# Mutating a minibinder against an Oxynema nuclease

Target, a nuclease from Oxynema: MSDLSLNEIVDQLRELTRDLYWFSESDYAWEVRILPEATIAPETVRQQSQKPANAEIETVEFDPFFQRAVEEKDWYGDRERETVGRYRQLVQFLQENLHDLIVYRVGAIEVEIFVFGKTKTGEVVGLNTISVET

Starting binder: GLREFVEELEEALKLPPNEFYEEAQRLYEKYSGNPKIVKALRRILRARMGYDSEEEAEKEMFKLAREIIEEFKAQ

Folding the sequences together gives this model.
């Protein structure tokens, strides 16, 4: 049975992202965000962001955002293939349990990344990290 | 400690790219008990996935290794 409760989704996201890092120069952990009464919109991102109110928000489609994370390249070793496997599991879980998946990028240099989706009952859940981009 | 790590990373930079990658992984396991070193090596190793070509990834790994050496020597 694949219909998970909000709490089960959150618990699984925390486990799926344990010691999983995005492709940047710093070790910012993925953090789970729970926004049960929010809508998925730039204003929601503003309220979650630590950036000044004038920081630029960029919308990125979910699949292109994760494309590099789930693609195995021929030169990859065991370490990289393991990371691809972890991201494939995460992406599959997100796609199976959430809808309206979208990515927001906020600011520059230390770019905040928010991955949001809606549960089948309408709660907004997501993941947040920071990508150091110089 | 940190001085030994820096010396090993400096020697690793003299290796061909595929040998450098293997040496960086060895150092990651060797220094697994040192959070500062682990954090630095993780930066290098993740660069391997950051680019569309192996050549670009290798260039960034070497660049990051040089930057880390300079950072540790400045402490």
């Amino acid at each position: 049975m694949s219909d998970l409760s909000l709490n089960e989704i959150v618990d699984q996201l925390r486990e799926l992202t344990r010691d999983l890092y995005w492709f940047s120069e710093s070790d910012y952990a993925w953090e789970v965000r729970i926004l049960p009464e929010a809508t998925i919109a730039p204003e929601t991102v503003r309220q979650q962001s630590q950036k000044p109110a004038n920081a630029e928000i960029e919308t990125v489609e979910f699949d292109p955002f994760f494309q590099r994370a789930v693609e195995e390249k021929d030169w990859y070793g065991d370490r990289e293939r393991e990371t691809v496997g972890r991201y494939r599991q995460l992406v599959q879980f997100l796609q199976e349990n959430l809808h309206d998946l979208i990515v927001y990028r906020v600011g520059a240099i230390e770019v905040e990344i928010f991955v949001f989706g809606k549960t089948k009952t309408g709660e907004v859940v997501g993941l947040n990290t920071i990508s150091v981009e110089t | 400690g940190l001085r030994e790590f820096v010396e090993e990373l400096e020697e690793a930079l003299k290796l061909p790219p595929n040998e450098f990658y293997e040496e960086a992984q060895r150092l990651y396991e060797k220094y697994s008990g040192n959070p500062k070193i682990v954090k630095a090596l993780r930066r290098i190793l993740r660069a391997r996935m950051g680019y569309d070509s192996e050549e670009e990834a290798e260039k960034e790994m070497f660049k990051l290794a040089r930057e880390i050496i300079e950072e540790f020597k400045a402490q």

All structures and outcomes here came from prediction rather than measurement, and real binding may differ.

## Step 1: L45→E + R46→D + S53→I

L45→E + R46→D + S53→I was expected to weaken binding greatly, and the variant could not be placed reliably. Binder R46 had touched target Y21, hydrogen-bonded to the S26 backbone and formed a salt bridge with D27, which aspartate would probably repel. The starting design remained the reference.

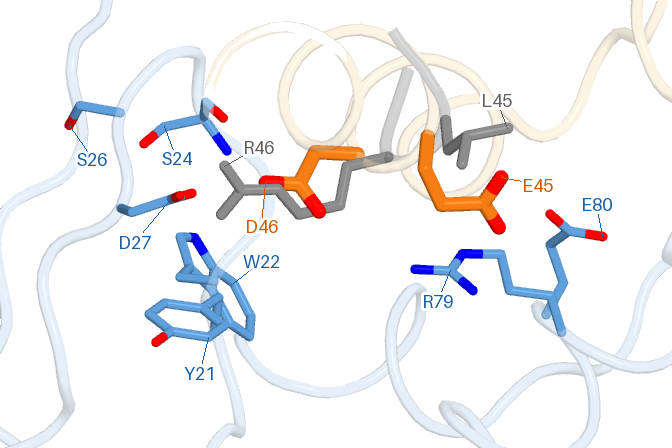
R46→D and L45→E overlaid on the earlier pose near target D27 and R79, with old side chains gray, new ones orange and target residues blue. Each close-up shows one of several predicted models, with close polar atoms joined by dashes; the text follows the consensus of the predictions, so the two can differ.

## Step 2: Y21→L + L64→K

With Y21→L + L64→K, the modelled binder held the target about as firmly as the reference, which stayed. Leucine gave up binder Y21's hydrogen bond to target E80, while K64 gained a salt bridge to target E25. These and smaller shifts around target W75 may have cancelled out.

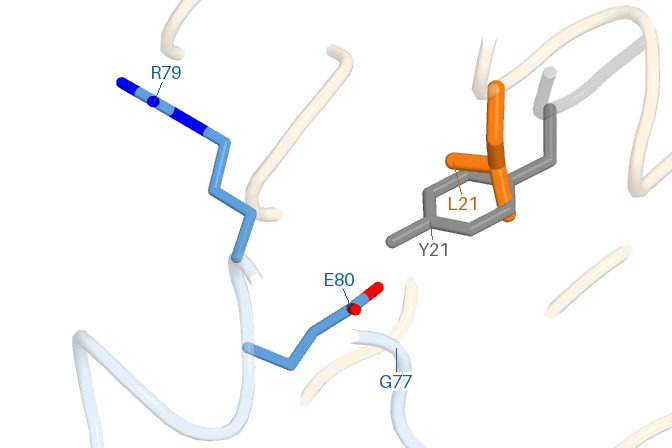
Y21→L beside target G77, R79 and E80.

## Step 3: Q25→R + G50→S

The Q25→R + G50→S variant's affinity was estimated to be lower than the reference's, and its placement was uncertain. Binder Q25 had grazed target R79, so arginine may have introduced repulsion. Binder G50's backbone had hydrogen-bonded to target R68.

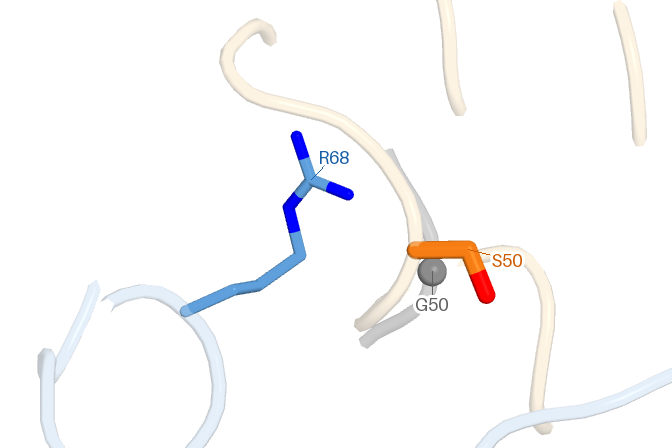
G50→S beside target R68.

## Step 4: Y28→F + R42→K + E54→D

Against the reference, Y28→F + R42→K + E54→D was predicted to be far worse, with no dependable binding geometry. Binder R42 had lain against target Y21 and paired with D27, while binder E54 had touched target W75. Both replacements kept their charge, so reach or shape may have mattered.

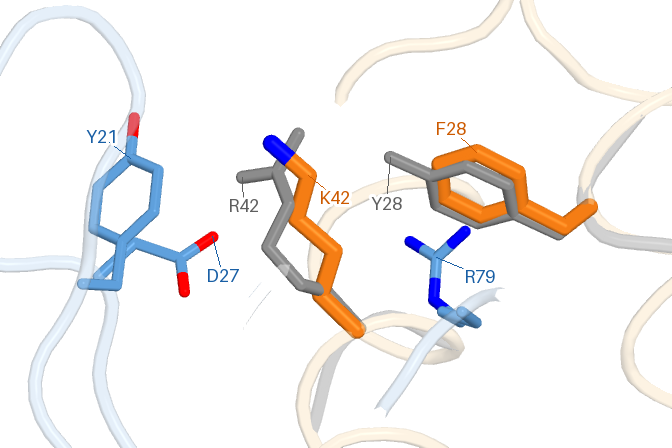
R42→K and Y28→F overlaid on the earlier pose near target Y21, D27 and R79.

## Step 5: Y28→Q + L45→Y + M49→K

Y28→Q + L45→Y + M49→K was expected to weaken binding sharply, leaving the complex ill defined. Binder M49 had nestled among target F23, Y76, E80 and T83. Burying a charge in that partly aromatic pocket was plausibly costly, though the other mutations near target R79 could have contributed.

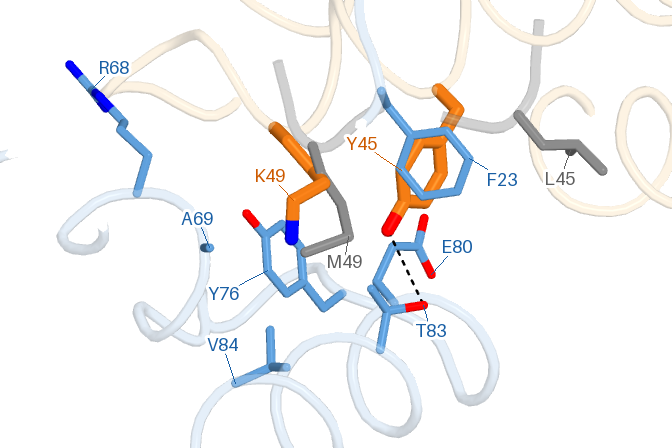
M49→K and L45→Y with target F23, Y76, E80 and T83.

## Step 6: R43→N + E54→D

With R43→N + E54→D, the binder was predicted to hold the target much less firmly, in no settled orientation. Asparagine could not reproduce binder R43's salt bridge to target E25. However, E54→D also featured in step 4, making it another suspect.

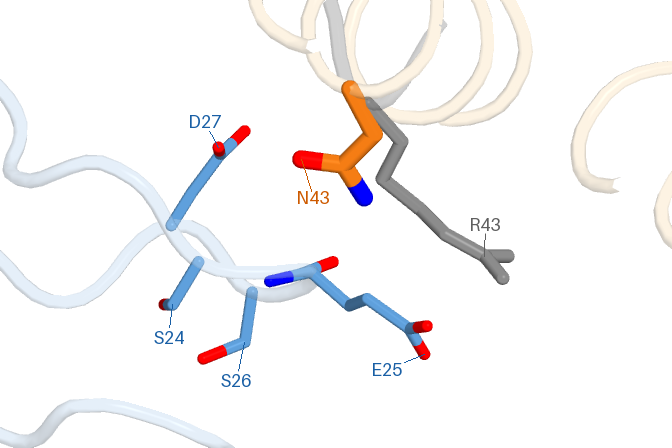
R43→N overlaid on the earlier pose near target S24, E25, S26 and D27.

## Step 7: K39→E + D52→L

The K39→E + D52→L variant's estimated affinity fell far below the reference's, and no trustworthy arrangement emerged. Binder K39 had touched target D27, an unwelcoming neighbor for glutamate. Leucine also removed the charge behind binder D52's salt bridges to target R68 and K73.

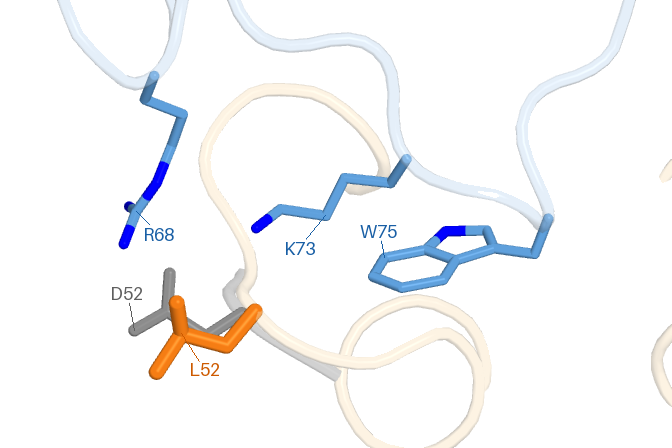
D52→L overlaid on the earlier pose near target R68, K73 and W75.

## Step 8: P35→E + R46→N + G50→I

P35→E + R46→N + G50→I was predicted to beat the reference and replaced it. Binder N46 traded arginine's contacts for one with target F23, and binder I50 settled against target F23 and S24. E35 made no lasting contact.

Covering the aromatic F23 may have outweighed the lost salt bridges from binder R46 and R43. Binder E60 also no longer crowded the like-charged target E25.

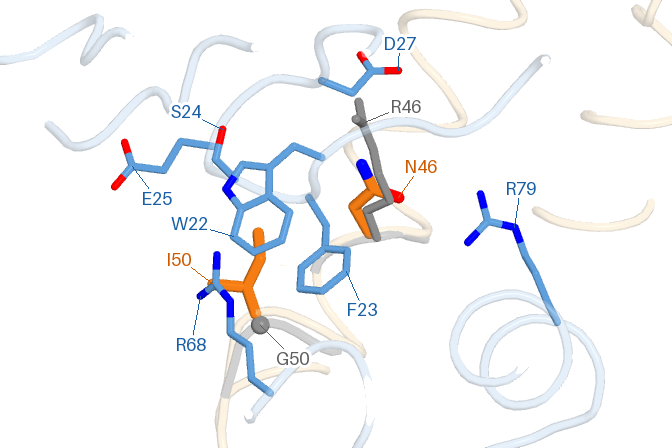
R46→N and G50→I with target F23, S24, D27 and R68.

## Step 9: R48→E + I50→H

R48→E + I50→H was expected to weaken binding severely, and the binder's position became uncertain. Binder R48 had formed a salt bridge with target E80 and a hydrogen bond to the W75 backbone. Glutamate could supply neither, while histidine put a polar ring where isoleucine had covered target F23.

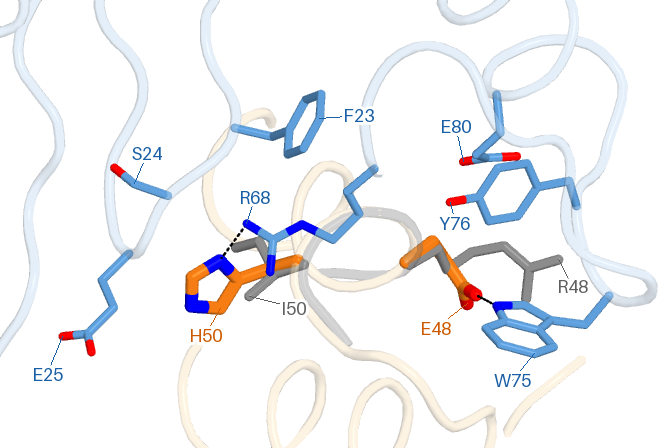
I50→H and R48→E with target F23, W75 and E80.

## Step 10: Q25→N + K39→S

With Q25→N + K39→S, the modelled binder held the target much more firmly and became the reference. Binder K39 had by then only brushed target D27, whereas serine hydrogen-bonded to it. N25, like glutamine, just grazed target R79.

Elsewhere, binder Y21 reached target G77, Y28 met R79, and N46 bonded to the S26 backbone, suggesting a snugger fit overall.

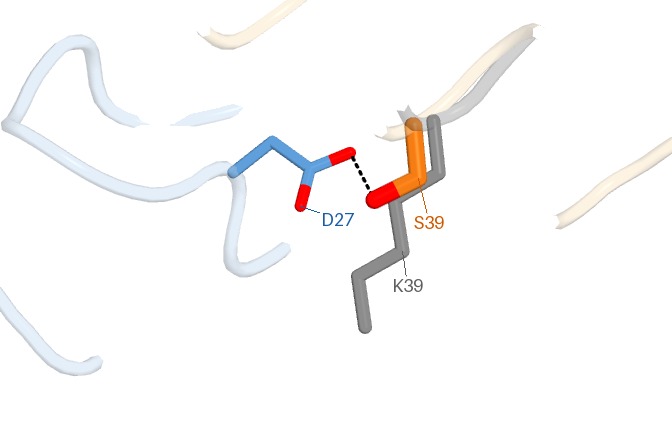
K39→S beside target D27.

## Step 11: A47→M + I68→V

The A47→M + I68→V variant's affinity was estimated to be higher than the reference's, so both mutations were kept. Methionine reached target E25, which alanine had not, and binder R43 gained a hydrogen bond to that residue's backbone and contact with target D27. Binder position 68 made no steady contact either way, so M47 was the likelier contributor.

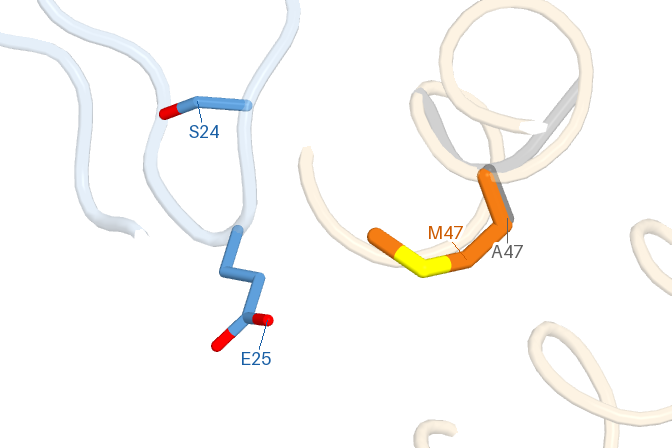
A47→M beside target S24 and E25.

## Step 12: Y28→T + R42→L + L45→E

Y28→T + R42→L + L45→E was predicted to fall far short of the reference. Binder E45 gained a salt bridge to target R79, but T28 scarcely reached that residue. L42 lost arginine's contact with target Y21 and salt bridge to D27, and binder S39's hydrogen bond vanished. The new charge pair apparently could not compensate.

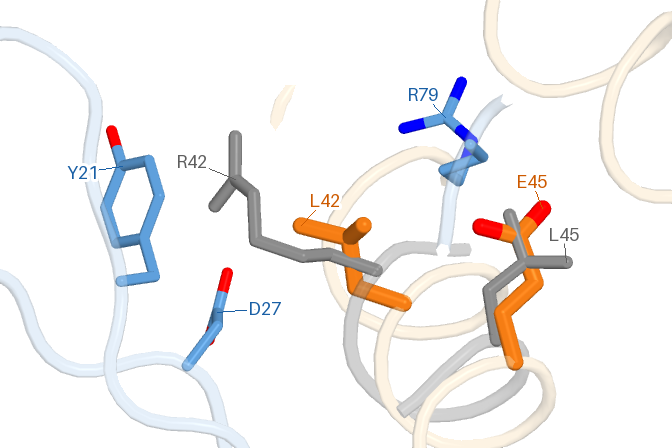
R42→L and L45→E with target Y21, D27 and R79.

## Step 13: N46→T + D52→Y

N46→T + D52→Y was expected to weaken binding substantially. Binder T46 still touched target F23 but lacked asparagine's hydrogen bonds to the S24 and S26 backbone. Tyrosine gave up binder D52's salt bridge to target R68 and only skimmed K73 and W75. Either loss could have been responsible.

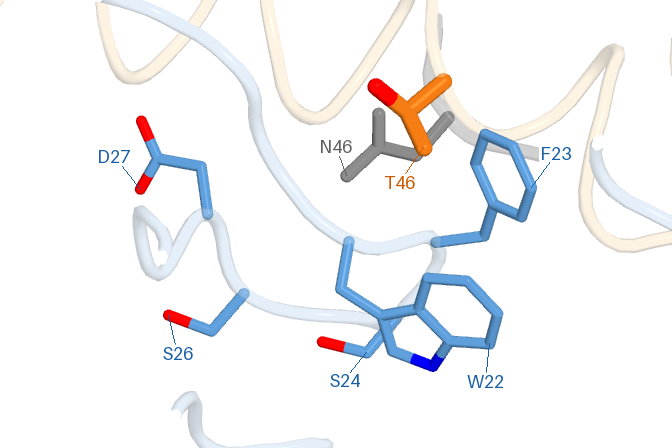
N46→T with target F23, S24 and S26.

## Step 14: N25→G + I50→Q

With N25→G + I50→Q, the computed grip on the target was much weaker. Binder Q50 kept isoleucine's contacts and added a hydrogen bond to the target S24 backbone, but binder N46 lost its bonds to S24 and S26. Glutamine may have competed with N46, or glycine may have loosened the binder's second helix.

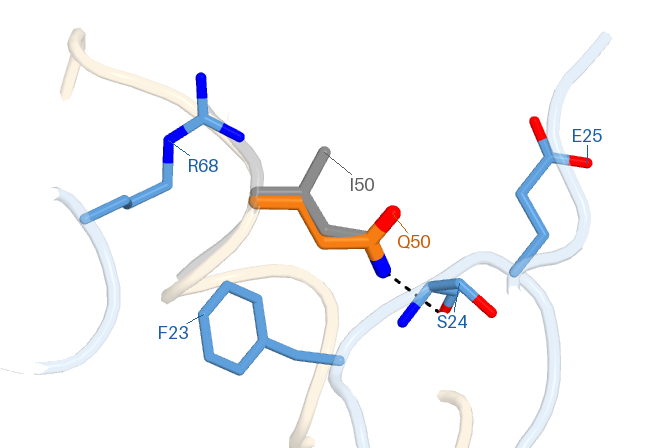
I50→Q with target F23, S24, E25 and R68.

## Step 15: Y21→R + R48→K + Y51→Q

The Y21→R + R48→K + Y51→Q variant's estimated affinity was far below the reference's. Binder K48 preserved arginine's contacts and Q51 stayed marginal, but R21 lost tyrosine's hold on target G77 and E80. Binder N46 also switched from the target backbone to R79. Since step 2 had tolerated losing Y21, this wider rearrangement may have mattered more.

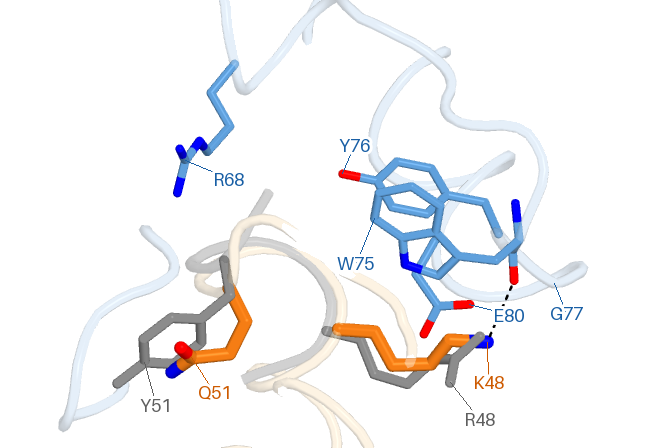
R48→K and Y51→Q with target R68, W75 and E80.

## Step 16: R42→E + I50→V + S53→D

Relative to the reference, R42→E + I50→V + S53→D was predicted to bind far worse. Binder V50 retained isoleucine's contacts and D53 remained peripheral. E42, however, lost the salt bridge to target D27, and binder S39's hydrogen bond to it went too, pointing to the charge reversal as the likeliest cause.

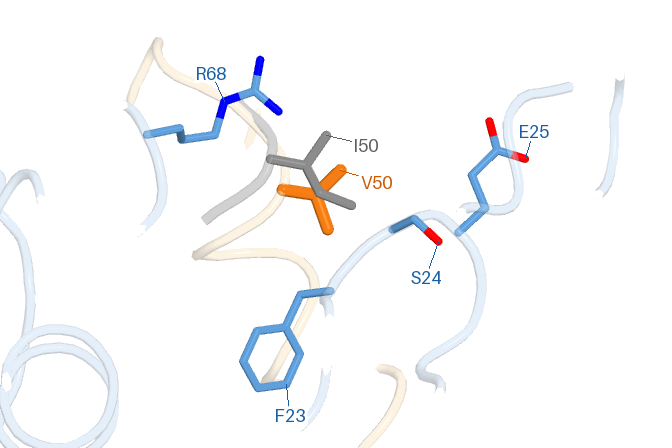
I50→V with target F23, S24, E25 and R68.

## Step 17: L45→R + N46→L

L45→R + N46→L was expected to weaken binding greatly. Binder R45 put a positive charge against target R79. L46 shifted from target F23 to Y21 and D27, and its side chain could not hydrogen-bond to the target backbone. Both mutations plausibly hurt.

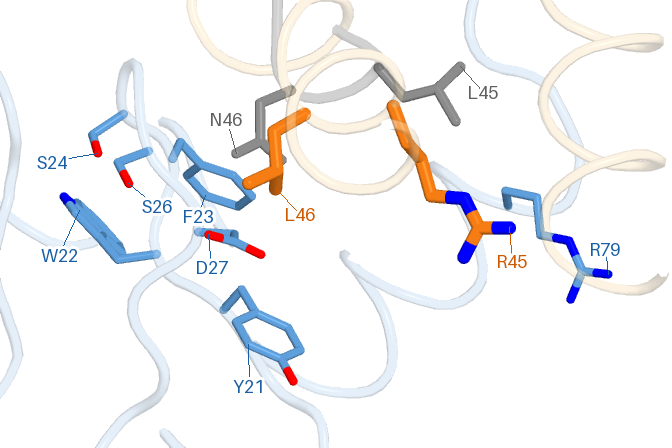
N46→L and L45→R with target Y21, F23, D27 and R79.

## The final design and what this target wants

The best design came from step 11 and carried Q25→N + P35→E + K39→S + R46→N + A47→M + G50→I + I68→V. It was predicted to bind far better than the start, with a confidently modelled interface.

Final binder: GLREFVEELEEALKLPPNEFYEEANRLYEKYSGNEKIVSALRRILNMRMIYDSEEEAEKEMFKLAREVIEEFKAQ

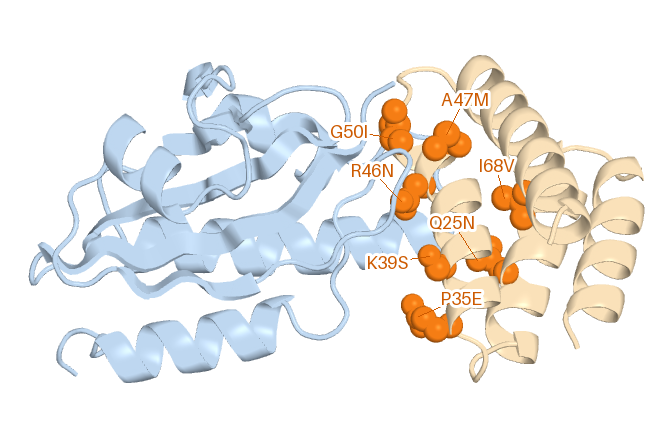
The final complex, with the target pale blue, the binder pale orange and mutated side chains as orange spheres.

Mutations always came in groups, so preferences at single positions are inferences. The predictions favored an interface carried mainly by the binder's third helix. Along the target's F23–D27 loop, they favored a small hydrogen-bonding serine at binder position 39, arginines at 42 and 43, and asparagine at 46 to engage the backbone.

They also favored nonpolar side chains on that helix: L45 against target R79, M47 against E25, M49 in the F23/Y76 pocket and I50 over F23. Around these, they favored positive binder R48 facing target E80, negative D52 facing R68, and tyrosines 21 and 28 against E80 and R79.

The predictions argued against acids at binder positions 39, 42, 46 and 48, charges at 45 or 49, polar replacements at 50, and uncharged ones at 52. A new salt bridge or hydrogen bond was not enough when the contacts around target F23–D27 suffered.